The starting design is an 85-residue minibinder directed at the CRISPR-associated endoribonuclease Cas2. All structures and binding effects described here are computed, and none has been measured.

Target sequence: MPRLLQDPRKAGHPILVLYDVGDDKCRTKVMTACKDYGLGRWQYSAYHGRLTGAARRELEIRLEKAMGASPGLIAILQLEQWQLDDATLIVGEAKNG

Starting design: DKKKRKPIHLYLNPGKKAKILARKIGKNIILILAQDEEKKKPINIDLTFITKKGRKSVEVTIPYSDDFEKEAEKAFKKIMKVLNQ

This is the structural model for those sequences.
């Protein structure tokens, strides 16, 4: 687990991680990486929290390794807090099939 | 391989009066951009994509605008260029 509490001068930035990872084992590694960096589950395959720039870069490297050759996509978004506070995640089928 | 994962939708400002534009950024991921008519602030997004091809990043700012669809479309175009290449 990353230790962000050791830098009281940095609040970290709001981070959202969304992923659609095809390989089940890779997907579990992606989920575990998000949890290890202190992100909380917002919904299936969506994690959120706060990370400093350094922690975010570390997580990105770990996520790339976890993704490996798996088909799919991981999206890491750095947002402003008001954007995250107002966000709602809705899971459903896309209309364009 | 017959099971399909459910798409993930993200509404950035869904609980306010908002102009909304949605775009697919992955097979099962839809990014929905919304302009908050109450706060009237620009939307700043620093985004990193990870695929089997590697890691790419893009930063976009969408100004508050009466023509949100046009401004959001510019941002989506930039984002999709990064993702597709």
């Amino acid at each position: 687990m990353p230790r962000l509490l050791q830098d009281p001068r940095k609040a970290g930035h709001p981070i959202l991680v969304l992923y659609d990872v095809g390989d089940d084992k890779c997907r579990t590694k992606v989920m575990t990486a998000c949890k290890d960096y202190g992100l909380g589950r917002w919904q299936y395959s969506a994690y959120h929290g706060r990370l400093t720039g350094a922690a975010r870069r570390e997580l990105e490297i770990r996520l790339e390794k976890a993704m490996g050759a798996s088909p799919g996509l991981i999206a890491i978004l750095q947002l402003e807090q008001w954007q995250l506070d107002d966000a709602t995640l809705i899971v459903g089928e896309a209309k364009n099939g | 391989d017959k099971k399909k994962r459910k798409p993930i939708h993200l509404y950035l400002n869904p609980g306010k009066k908002a102009k909304i534009l949605a775009r697919k950024i992955g097979k099962n991921i839809i990014l929905i951009l919304a302009q908050d008519e109450e706060k009237k602030k620009p939307i700043n997004i620093d985004l990193t994509f990870i695929t089997k091809k590697g890691r790419k990043s893009v930063e976009v700012t969408i100004p508050y605008s009466d023509d949100f669809e046009k401004e959001a479309e510019k941002a989506f175009k930039k984002i999709m260029k990064v993702l597709n290449q």

The binder sits on the target mainly through strand pairing. Its first strand makes backbone hydrogen bonds along target Ala87 to Ile90, and its fourth does the same along target Ile74 to Gln78, with side chains also reaching a target helix around Glu60. Each mutant is compared with the parent sequence, the best design so far, and its changes carry forward only if it ranks better. Changes are always in the binder, and target residues are labelled as such.

## Mutant 1

This mutant has histidine in place of Lys16, glutamine in place of Pro42 and leucine in place of Ile50. Only Ile50 is well engaged, lying between the target's helix and strand. Predicted binding is about the same. Leu50 keeps the backbone pairing with target Ile74 but loses target Glu60 and Met67, and binder Arg55 loses its salt bridge to target Glu64. New packing elsewhere may compensate.

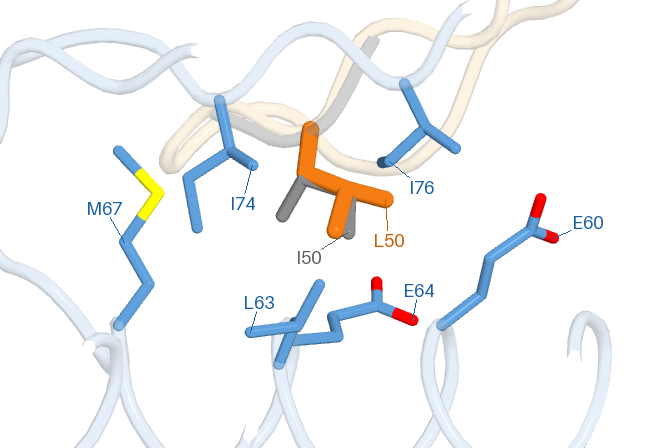
Leucine in place of Ile50 near target Glu60, Met67 and Ile74, with the old side chain gray, the new one orange and target residues blue. Dashes in these pictures mark polar contacts in a single prediction; the discussion ignores those that don't recur across predictions.

## Mutant 2

Valine goes in place of Ile8, lysine in place of Asn28 and methionine in place of Ile45. Ile8 rests on target Leu89, Asn28 hydrogen-bonds to target Asp20, and Ile45 only grazes the target. The ranking holds steady. Lys28 loses the hydrogen bonds, while Val8 meets target Leu18 and Val91 and Met45 reaches target Leu79, possibly an even trade.

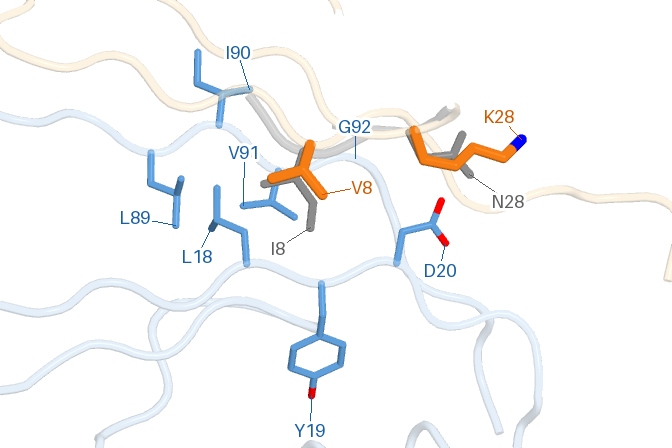
Valine in place of Ile8 and lysine in place of Asn28, near target Leu18, Asp20 and Val91.

## Mutant 3

Next come alanine in place of His9, which pairs with target Ile90, and isoleucine in place of Pro14, which lies against target Asp86 to Thr88. The mutant scores level with the parent sequence. Ala9 makes only glancing contact and Ile14 nothing steady, so neither original side chain seems essential.

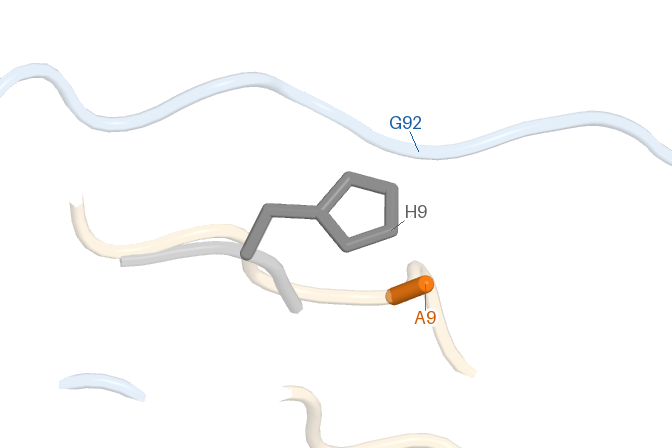
Alanine in place of His9 near target Gly92, with the old binder laid onto the new pose.

## Mutant 4

The changes are glutamate in place of Arg5, lysine in place of Asp46 and alanine in place of Leu47. Arg5 has no steady partner, Asp46 forms a salt bridge with target Arg56, and Leu47 touches target Leu77. The modelled interaction is essentially unchanged. The salt bridge goes and Ala47 loses most of its packing, but Lys46 preserves the backbone bond to target Gln78, which may matter more.

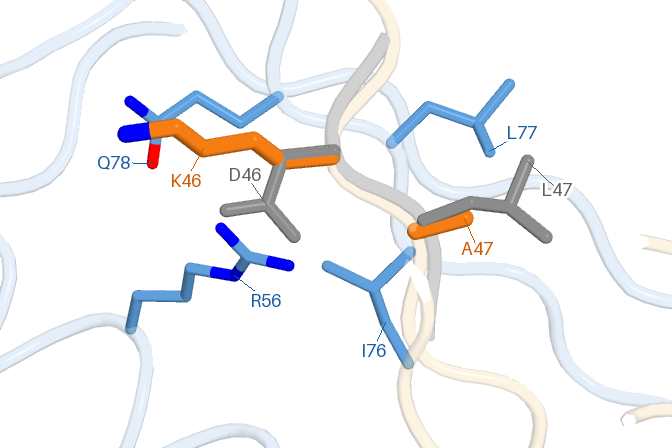
Lysine in place of Asp46 and alanine in place of Leu47, beside target Arg56, Leu77 and Gln78.

## Mutant 5

Here we have alanine in place of Lys41, glycine in place of Phe49 and tyrosine in place of Arg55. Lys41 leans on target Trp82, Phe49 covers target Leu73 and Ala75, and Arg55 bridges to target Glu64. The mutant ranks far worse, and no reliable bound arrangement emerges. Glycine plausibly strips away hydrophobic packing and loosens the strand, though any of the changes could contribute.

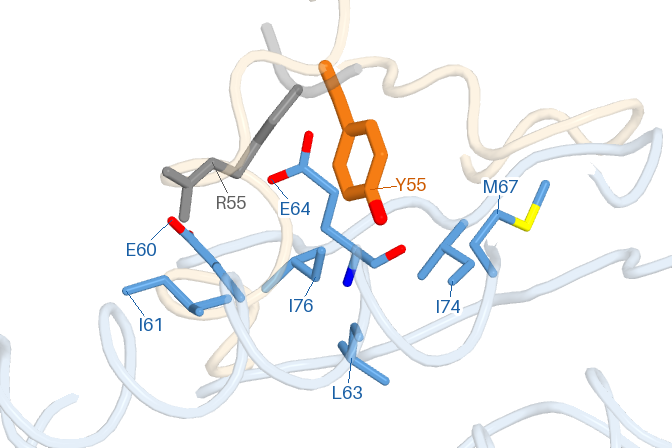
Tyrosine in place of Arg55 near target Glu60 and Glu64, with the mutant laid onto the earlier pose.

## Mutant 6

This one puts tyrosine in place of Lys16, valine in place of Lys39 and threonine in place of Ile45, all residues with little or no target contact. Computed binding hardly moves. Thr45 gains a hydrogen bond to the backbone of target Gln78, perhaps worth little because water can supply the same bond.

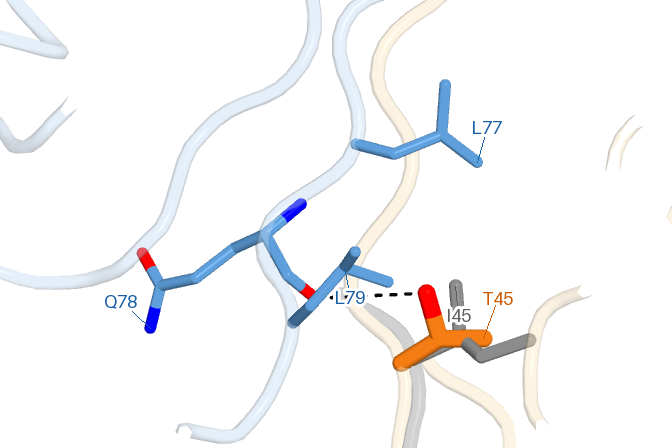
Threonine in place of Ile45 beside target Leu77, Gln78 and Leu79.

## Mutant 7

Glutamine in place of Leu12, whose backbone bonds to target Ala87, comes with valine in place of the lightly engaged Ile45. The ranking stays about the same. Neither new residue makes firm contact, and the backbone bonds to target Ala87 and Thr88 disappear. This end of the pairing apparently tolerates some fraying.

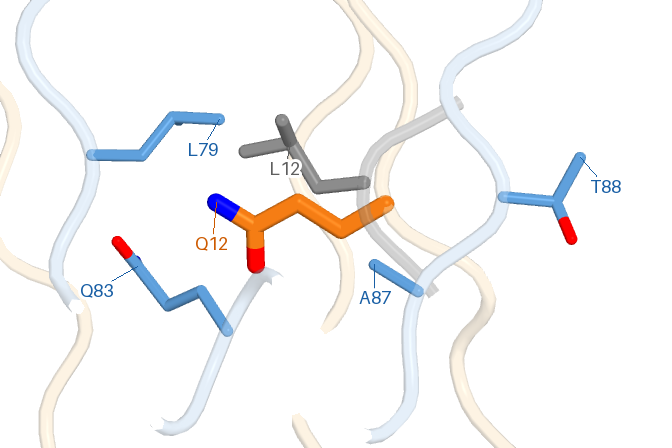
Glutamine in place of Leu12 near target Gln83, Ala87 and Thr88.

## Mutant 8

We now have glycine in place of Asn28, methionine in place of Asn44 and asparagine in place of Leu47. The old residues contact target Asp20, Glu80 and Leu77, respectively, the asparagines through hydrogen bonds. The combination is predicted to impair binding. Those bonds vanish, and polar Asn47 sits against hydrophobic target Leu77. Since mutant 2 tolerated losing Asn28's bonds, the cost may lie elsewhere or be cumulative.

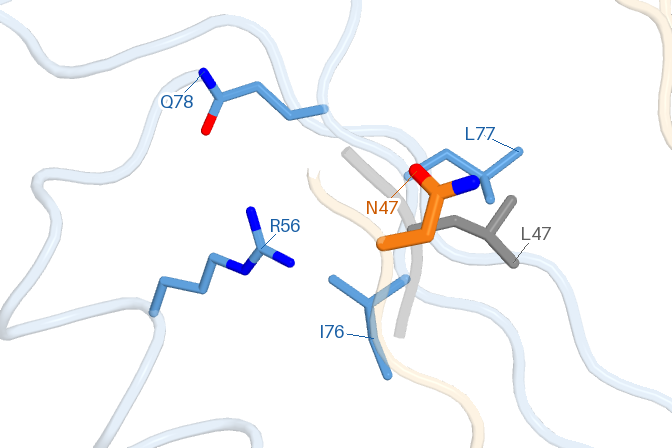
Asparagine in place of Leu47 beside target Ile76 and Leu77.

## Mutant 9

This mutant carries phenylalanine in place of Leu10, aspartate in place of Asn28 and isoleucine in place of Leu47. Leu10 nestles against target Leu16 and Leu89, while the others meet target Asp20 and Leu77. Predicted binding shows no real change. Phe10 additionally reaches target Trp42, Leu79 and Ala87, and Ile47 keeps its packing. Repulsion between Asp28 and target Asp20 may cancel any gain.

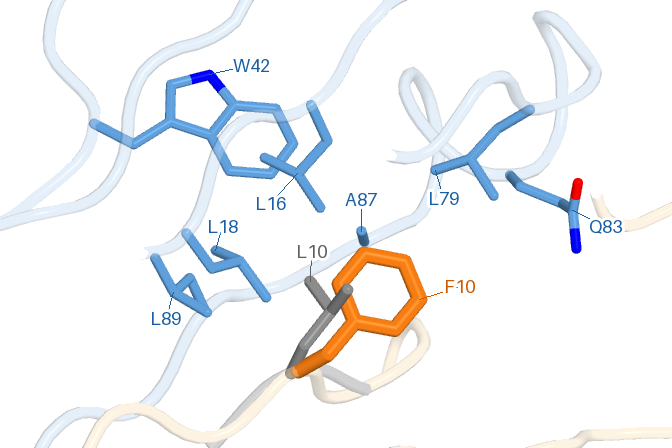
Phenylalanine in place of Leu10 among target Leu16, Trp42, Leu79 and Leu89.

## Mutant 10

Isoleucine goes in place of both Leu12 and Leu47, with glutamine in place of Lys27. The leucines contact target Ala87 and Leu77, and Lys27 brushes target Asp20. The result scores alongside the parent sequence. Ile12 swaps its backbone bond for packing on target Gln83, and the other positions keep their contacts, consistent with fairly conservative changes.

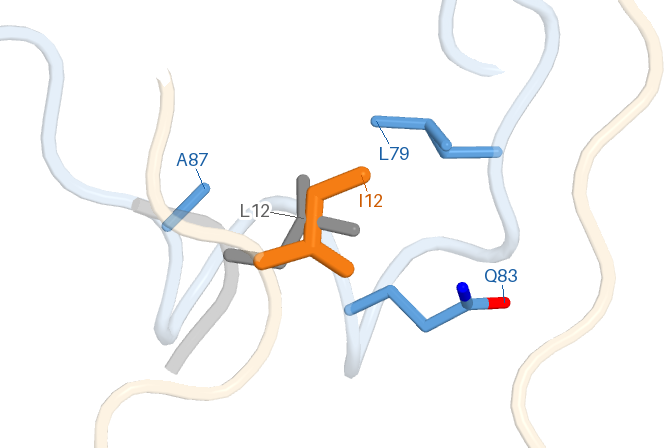
Isoleucine in place of Leu12 near target Leu79, Gln83 and Ala87.

## Mutant 11

Methionine in place of Lys41, which touches target Trp82, accompanies phenylalanine in place of Asp46, the salt-bridge partner of target Arg56. The modelled interaction is about as strong as before. Met41 maintains its contact, and Phe46 lies against target Arg56 while still pairing with target Gln78. Again, the charge at position 46 looks dispensable.

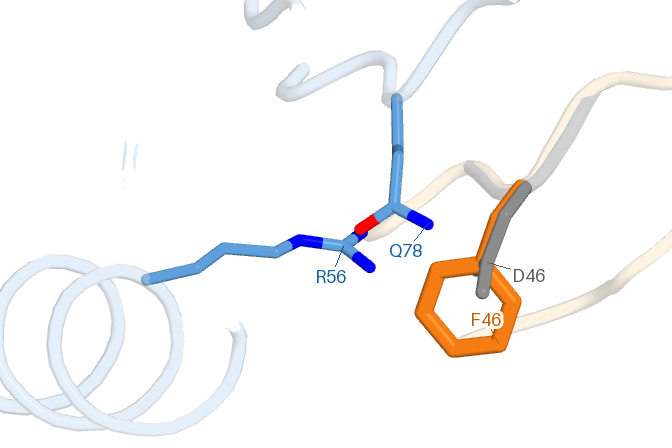
Phenylalanine in place of Asp46 beside target Arg56 and Gln78.

## Mutant 12

The changes are leucine in place of Ile8, isoleucine in place of Val60 and asparagine in place of Thr61. Ile8 rests on target Leu89, and the others have no steady target contact. This mutant ranks better and becomes the parent sequence. Leu8 shifts to target Val91, while binder Leu10 picks up target Leu18 and binder Ile45 picks up target Leu77. Snugger hydrophobic packing may explain it, but Val8 also reached target Val91 without a gain, and no change is tested alone.

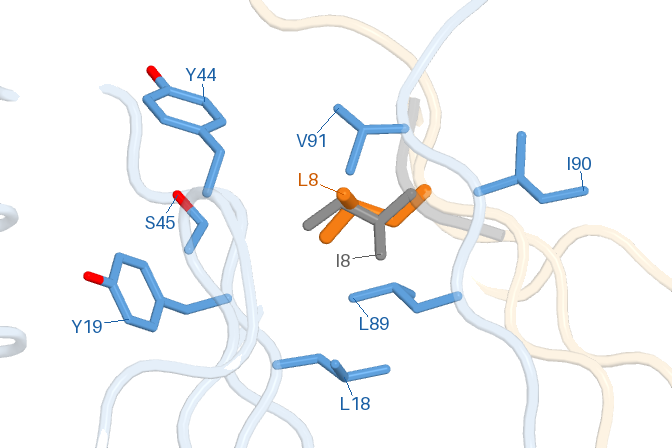
Leucine in place of Ile8 near target Tyr44, Leu89 and Val91.

## Mutant 13

Arginine in place of Thr48 comes with glutamate in place of Thr51. Thr48 hydrogen-bonds to target Glu60 and pairs with target Ile76, whereas Thr51 only skims target Met67 to Leu73 at a few points. The modelled interaction gets much weaker. The binder shifts, and neither new residue holds steady contact. Arginine may be too bulky between the target's helix and strand, though the glutamate could share responsibility.

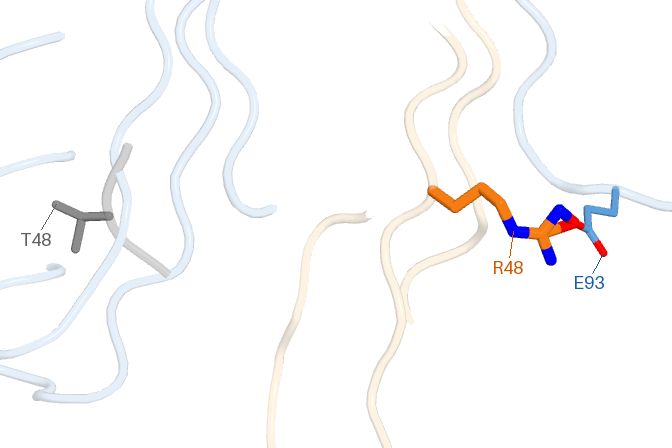
Arginine in place of Thr48, with target Glu93 drawn and the old binder laid onto the new pose.

## Mutant 14

This mutant has isoleucine in place of Pro7, asparagine in place of Pro14 and tryptophan in place of Phe49. The prolines contact target Gly92 and Asp86, and Phe49 covers target Leu73 and Ala75. It scores below the parent sequence. Those contacts survive, Ile7 adds target Ala94, and Asn14 hydrogen-bonds to target Thr88. However, binder Arg5 loses a salt bridge it makes to target Asp20 in the parent sequence. That loss, or floppier loops without proline, could be the cost.

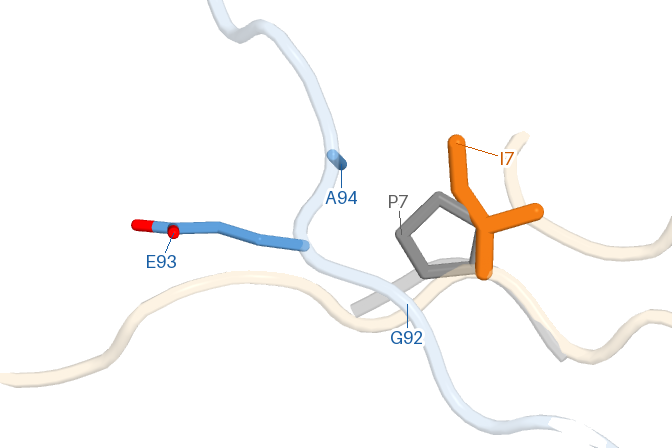
Isoleucine in place of Pro7 beside target Gly92, Glu93 and Ala94.

## Mutant 15

Threonine goes in place of Ile30, in the binder's third strand, and aspartate in place of Glu73, in its helix. Neither old residue steadily touches the target. The pair is predicted to improve binding, and both changes enter the parent sequence. The new residues make no steady contact either, so the interface offers no direct explanation.

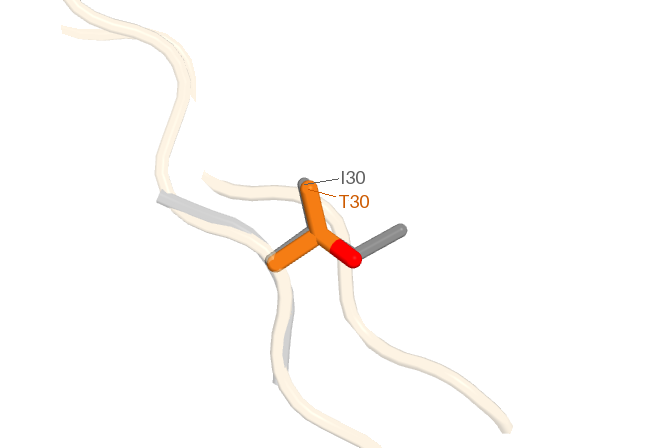
Threonine in place of Ile30, with no target residue close enough to draw.

## Mutant 16

Here methionine goes in place of Leu10, glutamate in place of Lys39 and serine in place of Thr51. Leu10 now meets target Leu16, Leu18, Trp42 and Leu89, Lys39 forms a salt bridge with target Asp86, and Thr51 is marginal. The combination is computed to be unfavorable. Met10 loses target Trp42, Glu39 loses the bridge, and Ser51 stays marginal. Poorer packing and an acid near target Asp86 are both plausible causes.

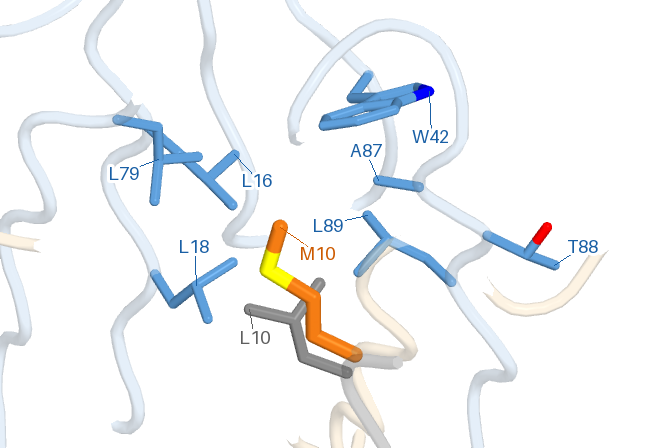
Methionine in place of Leu10 among target Leu16, Leu18, Trp42 and Leu89.

## What the target wants

The best design is mutant 15, which ranks far better than the start and has a confidently predicted interface. It carries Leu8, Thr30, Ile60, Asn61 and Asp73.

Final design: DKKKRKPLHLYLNPGKKAKILARKIGKNITLILAQDEEKKKPINIDLTFITKKGRKSVEINIPYSDDFEKEADKAFKKIMKVLNQ

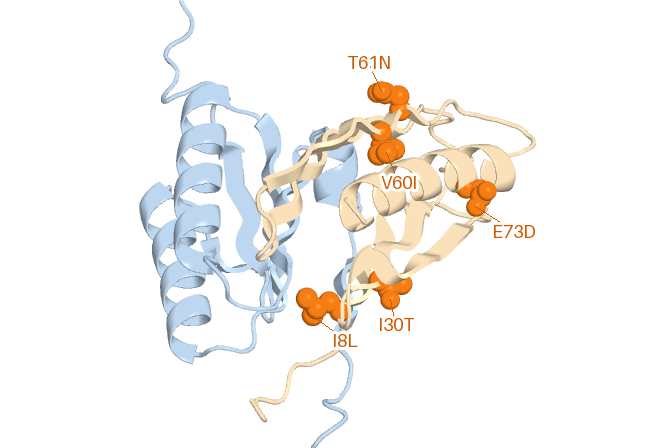
The whole final complex, with the target pale blue, the binder pale orange and side chains that differ from the start as orange spheres.

The predictions favor a binder that pairs its backbone with both target strands and covers the neighboring hydrophobic surface. On the binder's first strand, that means leucine at 8 against target Tyr44 and Val91, and leucine or phenylalanine at 10. On the fourth, it means a compact threonine at 48 facing target Glu60, phenylalanine at 49 over target Leu73, and isoleucine or leucine at 50. Around the rim, binder Arg5, Lys39 and Arg55 complement target Asp20, Asp86 and Glu60/Glu64, respectively. Positions 12, 45 and 46 accept varied side chains.

The predictions argue most against the combinations containing glycine at 49 or arginine at 48. They also suggest caution with asparagine at 47, methionine at 10, an acid at 39, or removing both loop prolines while enlarging Phe49. Each came with other changes, so its individual cost remains an inference.